Designing a nanobody against 4-hydroxy-2-oxoglutarate aldolase

The target is 4-hydroxy-2-oxoglutarate aldolase from Cytobacillus firmus, possibly a single domain of it: MQAVDFIKAQVIVAVIREATAENIVPIASALYDGGVKVLEVTAETPGVMAMIEKVRVELGDKVLVGAGTVLGPETARAAIMAGSQFIVSPSLNN

The starting nanobody, numbered sequentially along its chain, is: QVQLQESGGGLVQAGGSLRLSCAASGSIDNIVGWGWYRQAPGKQREFVAISIFTFTIYAGSVKGRFTISRDNAKNTVYLQMNSLEPEDTAVYYCNVRTIFGTYWGQGTQVTVSA

Here is the predicted structure of the unmutated complex.
Amino acid sequence: MQAVDFIKAQVIVAVIREATAENIVPIASALYDGGVKVLEVTAETPGVMAMIEKVRVELGDKVLVGAGTVLGPETARAAIMAGSQFIVSPSLNN
Amino acid sequence: QVQLQESGGGLVQAGGSLRLSCAASGSIDNIVGWGWYRQAPGKQREFVAISIFTFTIYAGSVKGRFTISRDNAKNTVYLQMNSLEPEDTAVYYCNVRTIFGTYWGQGTQVTVSA
Repeated sequence: MQAVDFIKAQVIVAVIREATAENIVPIASALYDGGVKVLEVTAETPGVMAMIEKVRVELGDKVLVGAGTVLGPETARAAIMAGSQFIVSPSLNN
Repeated sequence: QVQLQESGGGLVQAGGSLRLSCAASGSIDNIVGWGWYRQAPGKQREFVAISIFTFTIYAGSVKGRFTISRDNAKNTVYLQMNSLEPEDTAVYYCNVRTIFGTYWGQGTQVTVSA
């Protein structure tokens, strides 16, 4: 399933700003129980790439995880390499 | 290790209200979220409500009738249940999620009579 098709099927997207690499998996698991299946971790969050990797490893195909507030191509590339399934960028919206 | 003690269940007539409580003790510093779940006879346990950071999420069947809240000073989560219906009859469980795992209470029975 392509990322855009998965997002179209989901009702709720959570934007995560308070998470750390240590707590992202229990947070995502709780949100999944509540029906939240799309997670956006802001690229400004320390440890964002590790968080994306952990969600991909621990929650597999249960949740769609991506990076938000991506301001440049090097950050986008790093997020994709960490396993991001989508990228949100303010500059792309312009 | 987190220990949870639920209370506040009982018998109530349809249209009535109950307030469930769940007090956490032990290694509580690592709690990242609180939840309420329920299990009716012959059914799987189902999600009712969660409170995690600034997110509060409810199952569609209870939204507008139930309210999850928290008292951090007492390490206690509440579930205010209003406009109860017989279909709300179940054993209600609280849980907490930590970086080390998920811990569950023993459950409290809620019975709503017609």

All structures and binding outcomes here are computed predictions, not measurements.

1. Is I52F+R97L expected to enhance or reduce the starting nanobody's affinity? It is expected to reduce it greatly. In the starting design, I52 in CDR2 rests on the target's helical I27, while R97 in CDR3 touches target P26 and A30, hydrogen-bonds to S29 and forms a salt bridge with D33. The variant has no reliable modelled pose. Added bulk at 52, lost charge at 97 or both could be responsible.

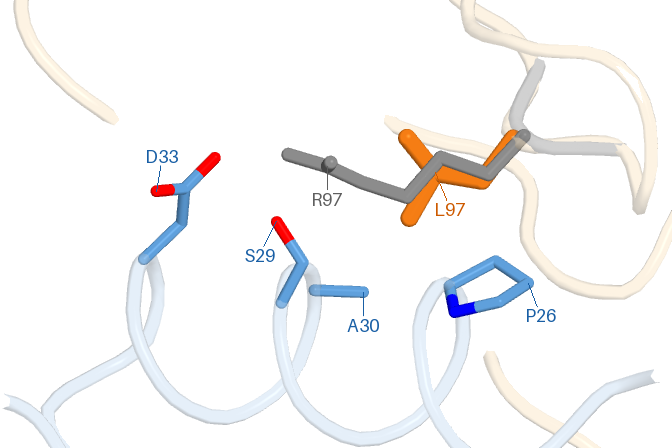
R97L, laid onto the earlier design's pose near target S29 and D33, with the old side chain gray, the new one orange and target residues blue. Throughout, dashed lines are the polar contacts of just the one model drawn; the text counts only contacts that most of the models share.

2. Is I52V predicted to be favourable or unfavourable for binding? Favourable. Isoleucine contacts only target I27, whereas the smaller valine meets I27, A30 and L31. The binder's I57 also gains target L31, and its I50 exchanges L31 for D33. Removing one carbon probably lets CDR2 settle better against this hydrophobic face of the helix. The variant becomes the parent, the best design so far and the base for further mutations.

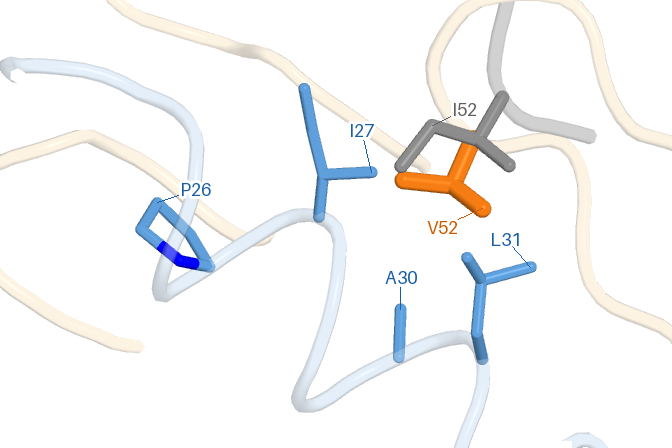
I52V beside target I27, A30 and L31.

3. Does F53L+R97K raise, lower or preserve predicted binding? It raises it. In CDR2, F53 touches target E18, A19 and I27, while leucine keeps only I27, and the binder's F55 loses target I16. K97 retains the salt bridge to target D33 and lies against S29 and A30, without arginine's hydrogen bond to S29. These contacts do not explain the gain, and neither mutation can be credited alone. Both pass into the new parent.

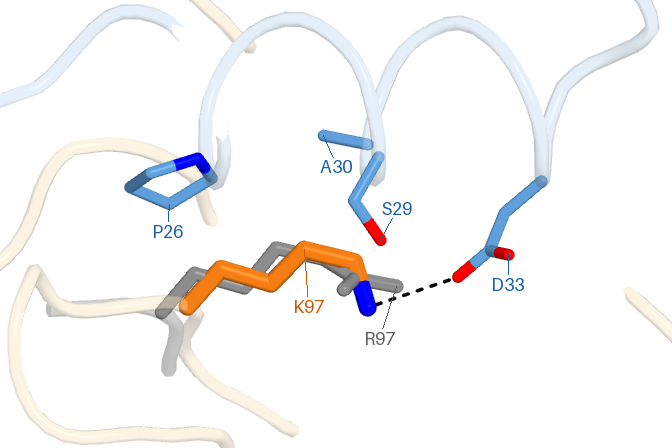
R97K with target S29, A30 and D33.

4. Is V32I+V52I expected to compromise binding relative to the parent? Yes, severely. Position 32 in CDR1 keeps target N23 and P26 but loses I27. Isoleucine at 52 gives up target A30 and L31, and the binder's K97 loses target S29. Two slightly larger side chains thus reach less of the helix, perhaps by holding the binder away. The reversal at 52 fits the earlier preference for valine, though V32I may contribute. The parent stays.

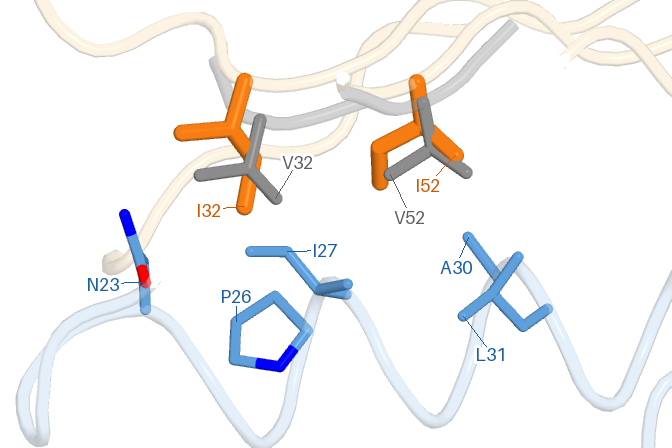
V52I and V32I near target P26, I27, A30 and L31.

5. Should K97V+I99L enhance or reduce predicted affinity? It is expected to reduce it sharply. Valine at 97 touches only target P26, forfeiting S29, A30 and the salt bridge with D33. L99 in CDR3 keeps isoleucine's contacts with the target's loop residues E22 and N23. The binder's L53 and F55 gain target I16, but its V52 loses A30. Leaving the aspartate without its positive partner is the likeliest cause, although I99L is not tested separately. Neither mutation is kept.

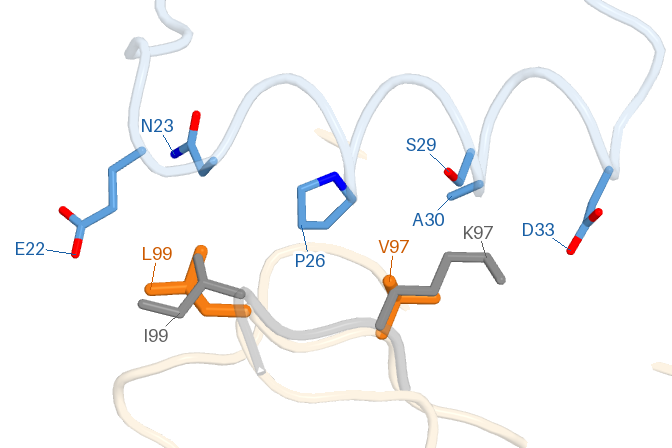
K97V and I99L with target E22, N23, P26 and D33.

6. Is F55I+I99T favourable or unfavourable for modelled binding? Unfavourable. F55 in CDR2 spans the target's strand residue A14 and helical L31, but isoleucine reaches only L31. T99 keeps target N23 and loses E22, and the binder's framework F47 loses target D33. Shorter side chains may leave the interface less well filled, though this pair cannot show which change matters. The parent is unchanged.

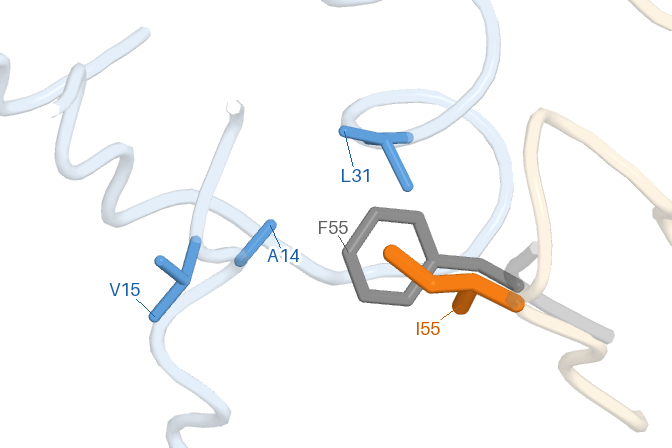
F55I next to target A14 and L31.

7. Is V32E predicted to raise, lower or preserve binding? It roughly preserves it. Glutamate keeps valine's contacts with target N23, P26 and I27 and adds a hydrogen bond to N23. The binder's L53 and F55 pick up target I16, and its K97 picks up P26. The cost of partly shielding a charge from water may offset these additions. Valine is retained.

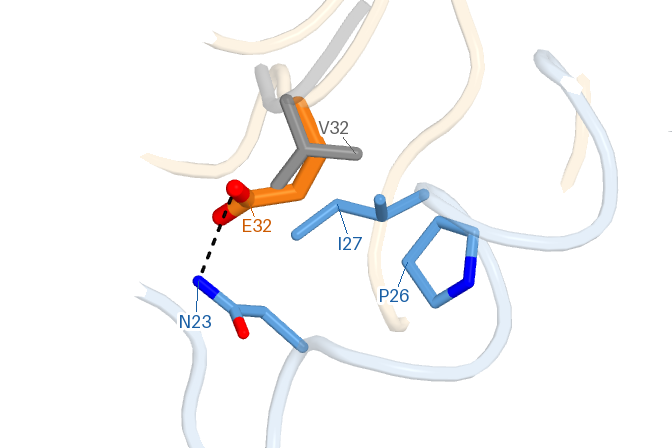
V32E alongside target N23, P26 and I27.

8. Does T98I compromise predicted binding relative to the parent? Yes, by a wide margin. This CDR3 position only grazes target P26, as either threonine or isoleucine, so the contacts offer no explanation. Replacing a hydroxyl with a larger hydrophobic group might disturb the loop that presents the binder's K97 and I99. The mutation is dropped.

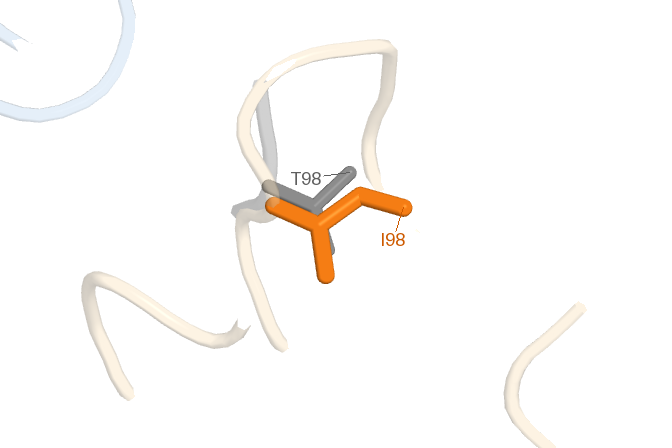
T98I, with no target residue close enough to be drawn.

9. Is T98S expected to be affinity-enhancing or affinity-reducing? It is expected to be neither. Serine, like threonine, has only marginal contact with target P26. Set beside T98I, this suggests that the position needs a small or hydroxyl-bearing side chain and can spare threonine's methyl group. The parent keeps T98.

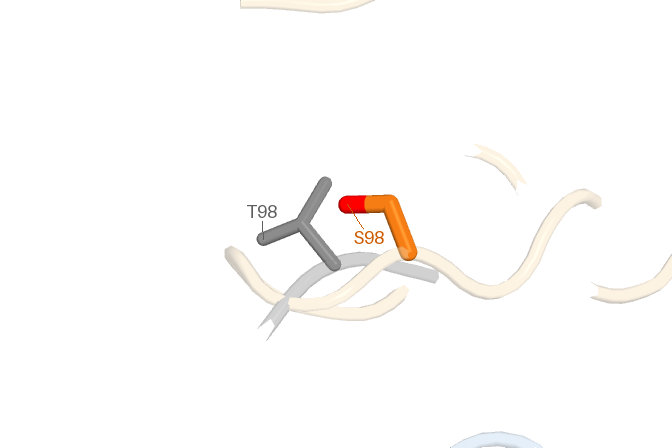
T98S, with no target residue near enough to appear.

10. Is T98S+I99T predicted to favour or disfavour binding? Neither; it looks neutral. S98 still just brushes target P26, and T99 holds both of isoleucine's contacts, target E22 and N23. These polar loop residues apparently do not require a large hydrophobic partner, which points toward F55I as the costly part of variant 6. The parent is retained.

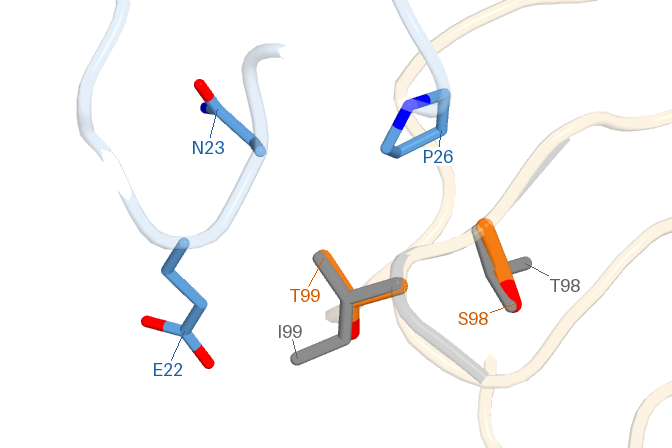
I99T and T98S near target E22, N23 and P26.

11. Does V32F raise, lower or preserve modelled binding? It lowers it drastically. Valine sits against target N23, P26 and I27, but with phenylalanine no dependable pose emerges. Since the long, flexible glutamate is tolerated here, the difficulty is probably the ring's rigid bulk at the start of the target helix. The variant is discarded.

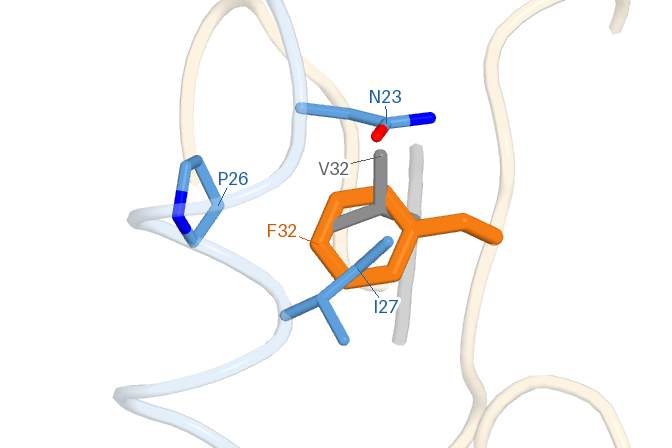
V32F with target N23, P26 and I27.

12. Is F55T expected to compromise binding relative to the parent? Yes, it is expected to weaken it. Phenylalanine covers target A14 and L31, whereas threonine loses A14 and scarcely reaches L31. Together with variant 6, this suggests that the hydrophobic patch between strand and helix needs a side chain large enough to span it. F55 stays.

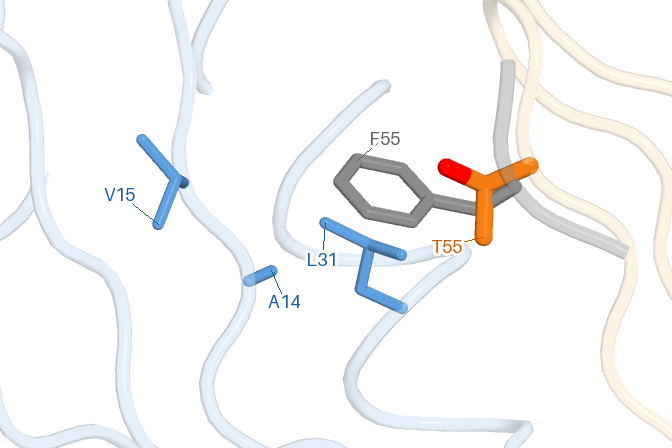
F55T beside target A14 and L31.

13. Is V52W+F55W expected to enhance or reduce affinity? It is expected to reduce it heavily. The parent's V52 meets target I27, A30 and L31, and its F55 meets A14 and L31. With two tryptophans, the complex cannot be modelled with confidence. Crowding at 52 would fit the preference for valine over isoleucine, but the effect of W55 alone is unknown. Neither is adopted.

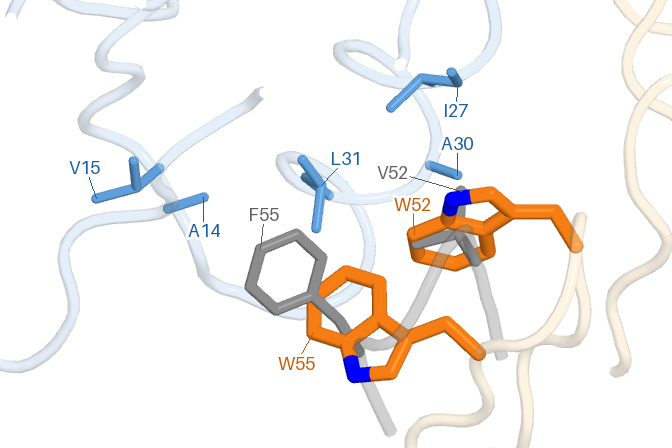
V52W and F55W around target A14, I27, A30 and L31.

14. Is G33A+I50V favourable or unfavourable for predicted binding? Favourable. The binder's G33 in CDR1 has no consistent target contact, and alanine there just reaches target A30. In CDR2, I50 rests on that same A30, while valine only skims it. Such light contacts do not account for the gain. Alanine might stiffen the backbone, or the paired changes might improve the fit, but neither is isolated. This variant becomes the parent.

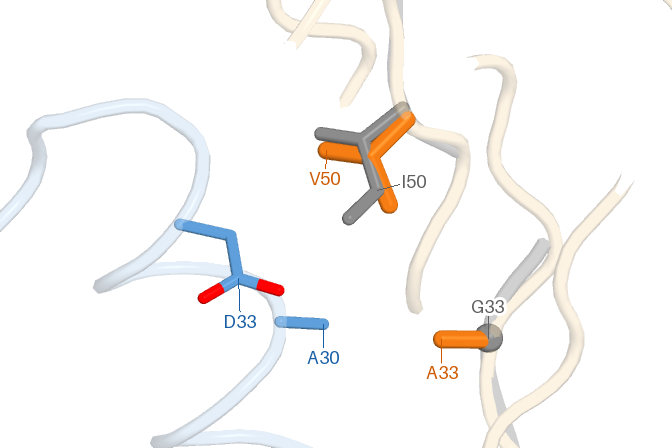
I50V and G33A near target A30 and D33.

15. Is N30S+V32N predicted to raise, lower or preserve binding? It preserves it, approximately. The binder's position 30 in CDR1 makes no lasting target contact with either side chain. In this parent V32 touches target P26 and I27, and asparagine trades I27 for N23, while the binder's L53 gains target I16. As with glutamate, a polar residue at 32 seems to offer an even exchange. The parent stands.

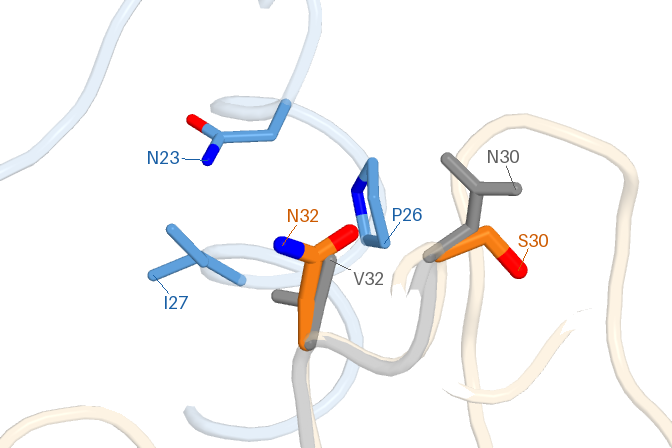
V32N and N30S with target N23, P26 and I27.

16. Does N30S+I99T compromise modelled binding relative to the parent? No, it about matches it. The binder's residue 30 still has no steady partner, T99 maintains isoleucine's contacts with target E22 and N23, and the binder's L53 adds target I16. Both mutated positions appear to accept a small polar side chain without benefit, and neither change is carried forward.

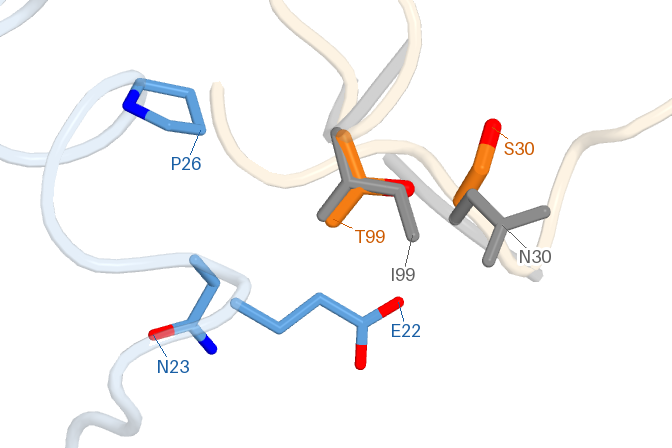
I99T and N30S near target E22 and N23.

17. Is V32N+I99T expected to be affinity-enhancing or affinity-reducing? Neither is expected. N32 holds target P26 and swaps I27 for N23, while T99 holds target N23 and releases E22. Both polar side chains now meet the same asparagine, a plausible match that brings no clear advantage. The parent is kept.

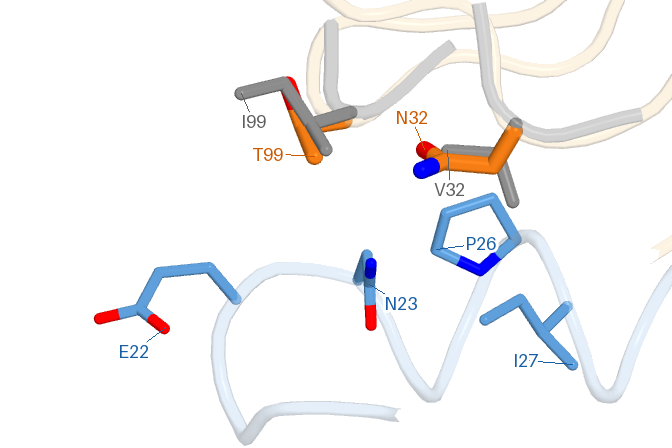
V32N and I99T with target E22, N23, P26 and I27.

18. Is T54E+I99T predicted to be favourable or unfavourable for binding? Neither; it appears neutral. T54 in CDR2 has no regular target contact, and glutamate only grazes the target's strand residue V15. T99 again keeps target N23 and loses E22. The new charge finds no partner, and the E22 contact seems dispensable. The parent remains.

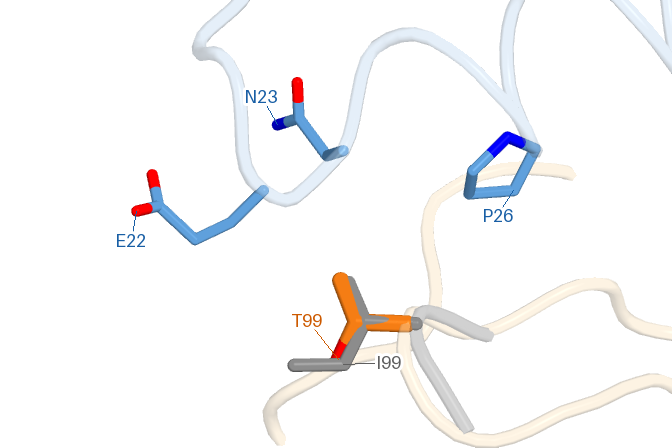
I99T beside target E22 and N23.

The best design overall is variant 14, which carries G33A+I50V+I52V+F53L+R97K. It is predicted to bind far better than the starting nanobody, with moderate confidence in the modelled interface. Its sequence is: QVQLQESGGGLVQAGGSLRLSCAASGSIDNIVAWGWYRQAPGKQREFVAVSVLTFTIYAGSVKGRFTISRDNAKNTVYLQMNSLEPEDTAVYYCNVKTIFGTYWGQGTQVTVSA

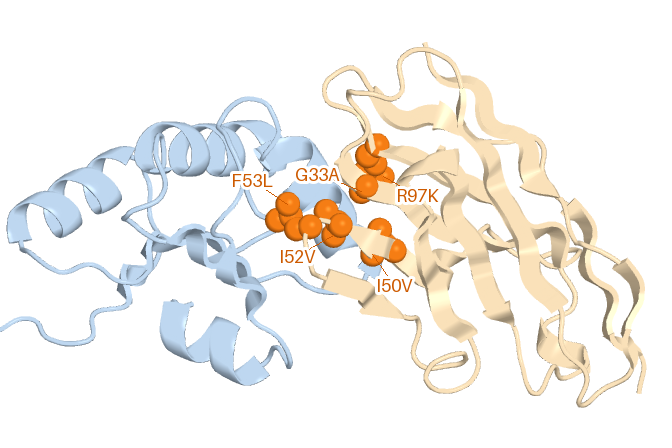
The whole final complex, with the target pale blue, the binder pale orange and side chains that differ from the start as orange spheres.

The predictions favour a binder that fits closely along the target helix from P26 to G34. On its hydrophobic face, they favour a compact valine at binder position 52 against target I27, A30 and L31, and phenylalanine at 55 spanning target A14 and L31. The binder's L53 and I57 extend this cover to target I27 and to L31, G34 and V36, respectively. Target D33 appears to want a positive partner at binder position 97, here lysine, alongside a hydrogen bond from the binder's Y37 and contact with its F47, two framework residues never varied. L53 with K97, and A33 with V50, are supported as pairs in the binder.

Near the target's E22 and N23 loop, the predictions allow more freedom: valine, glutamate or asparagine at binder position 32, and isoleucine or threonine at 99. They disfavour phenylalanine at 32, smaller side chains at 55 and isoleucine at 98, where threonine or serine suits. Variants that enlarge V52 or remove the charge at 97 also fare poorly in the predictions, so both changes are best avoided.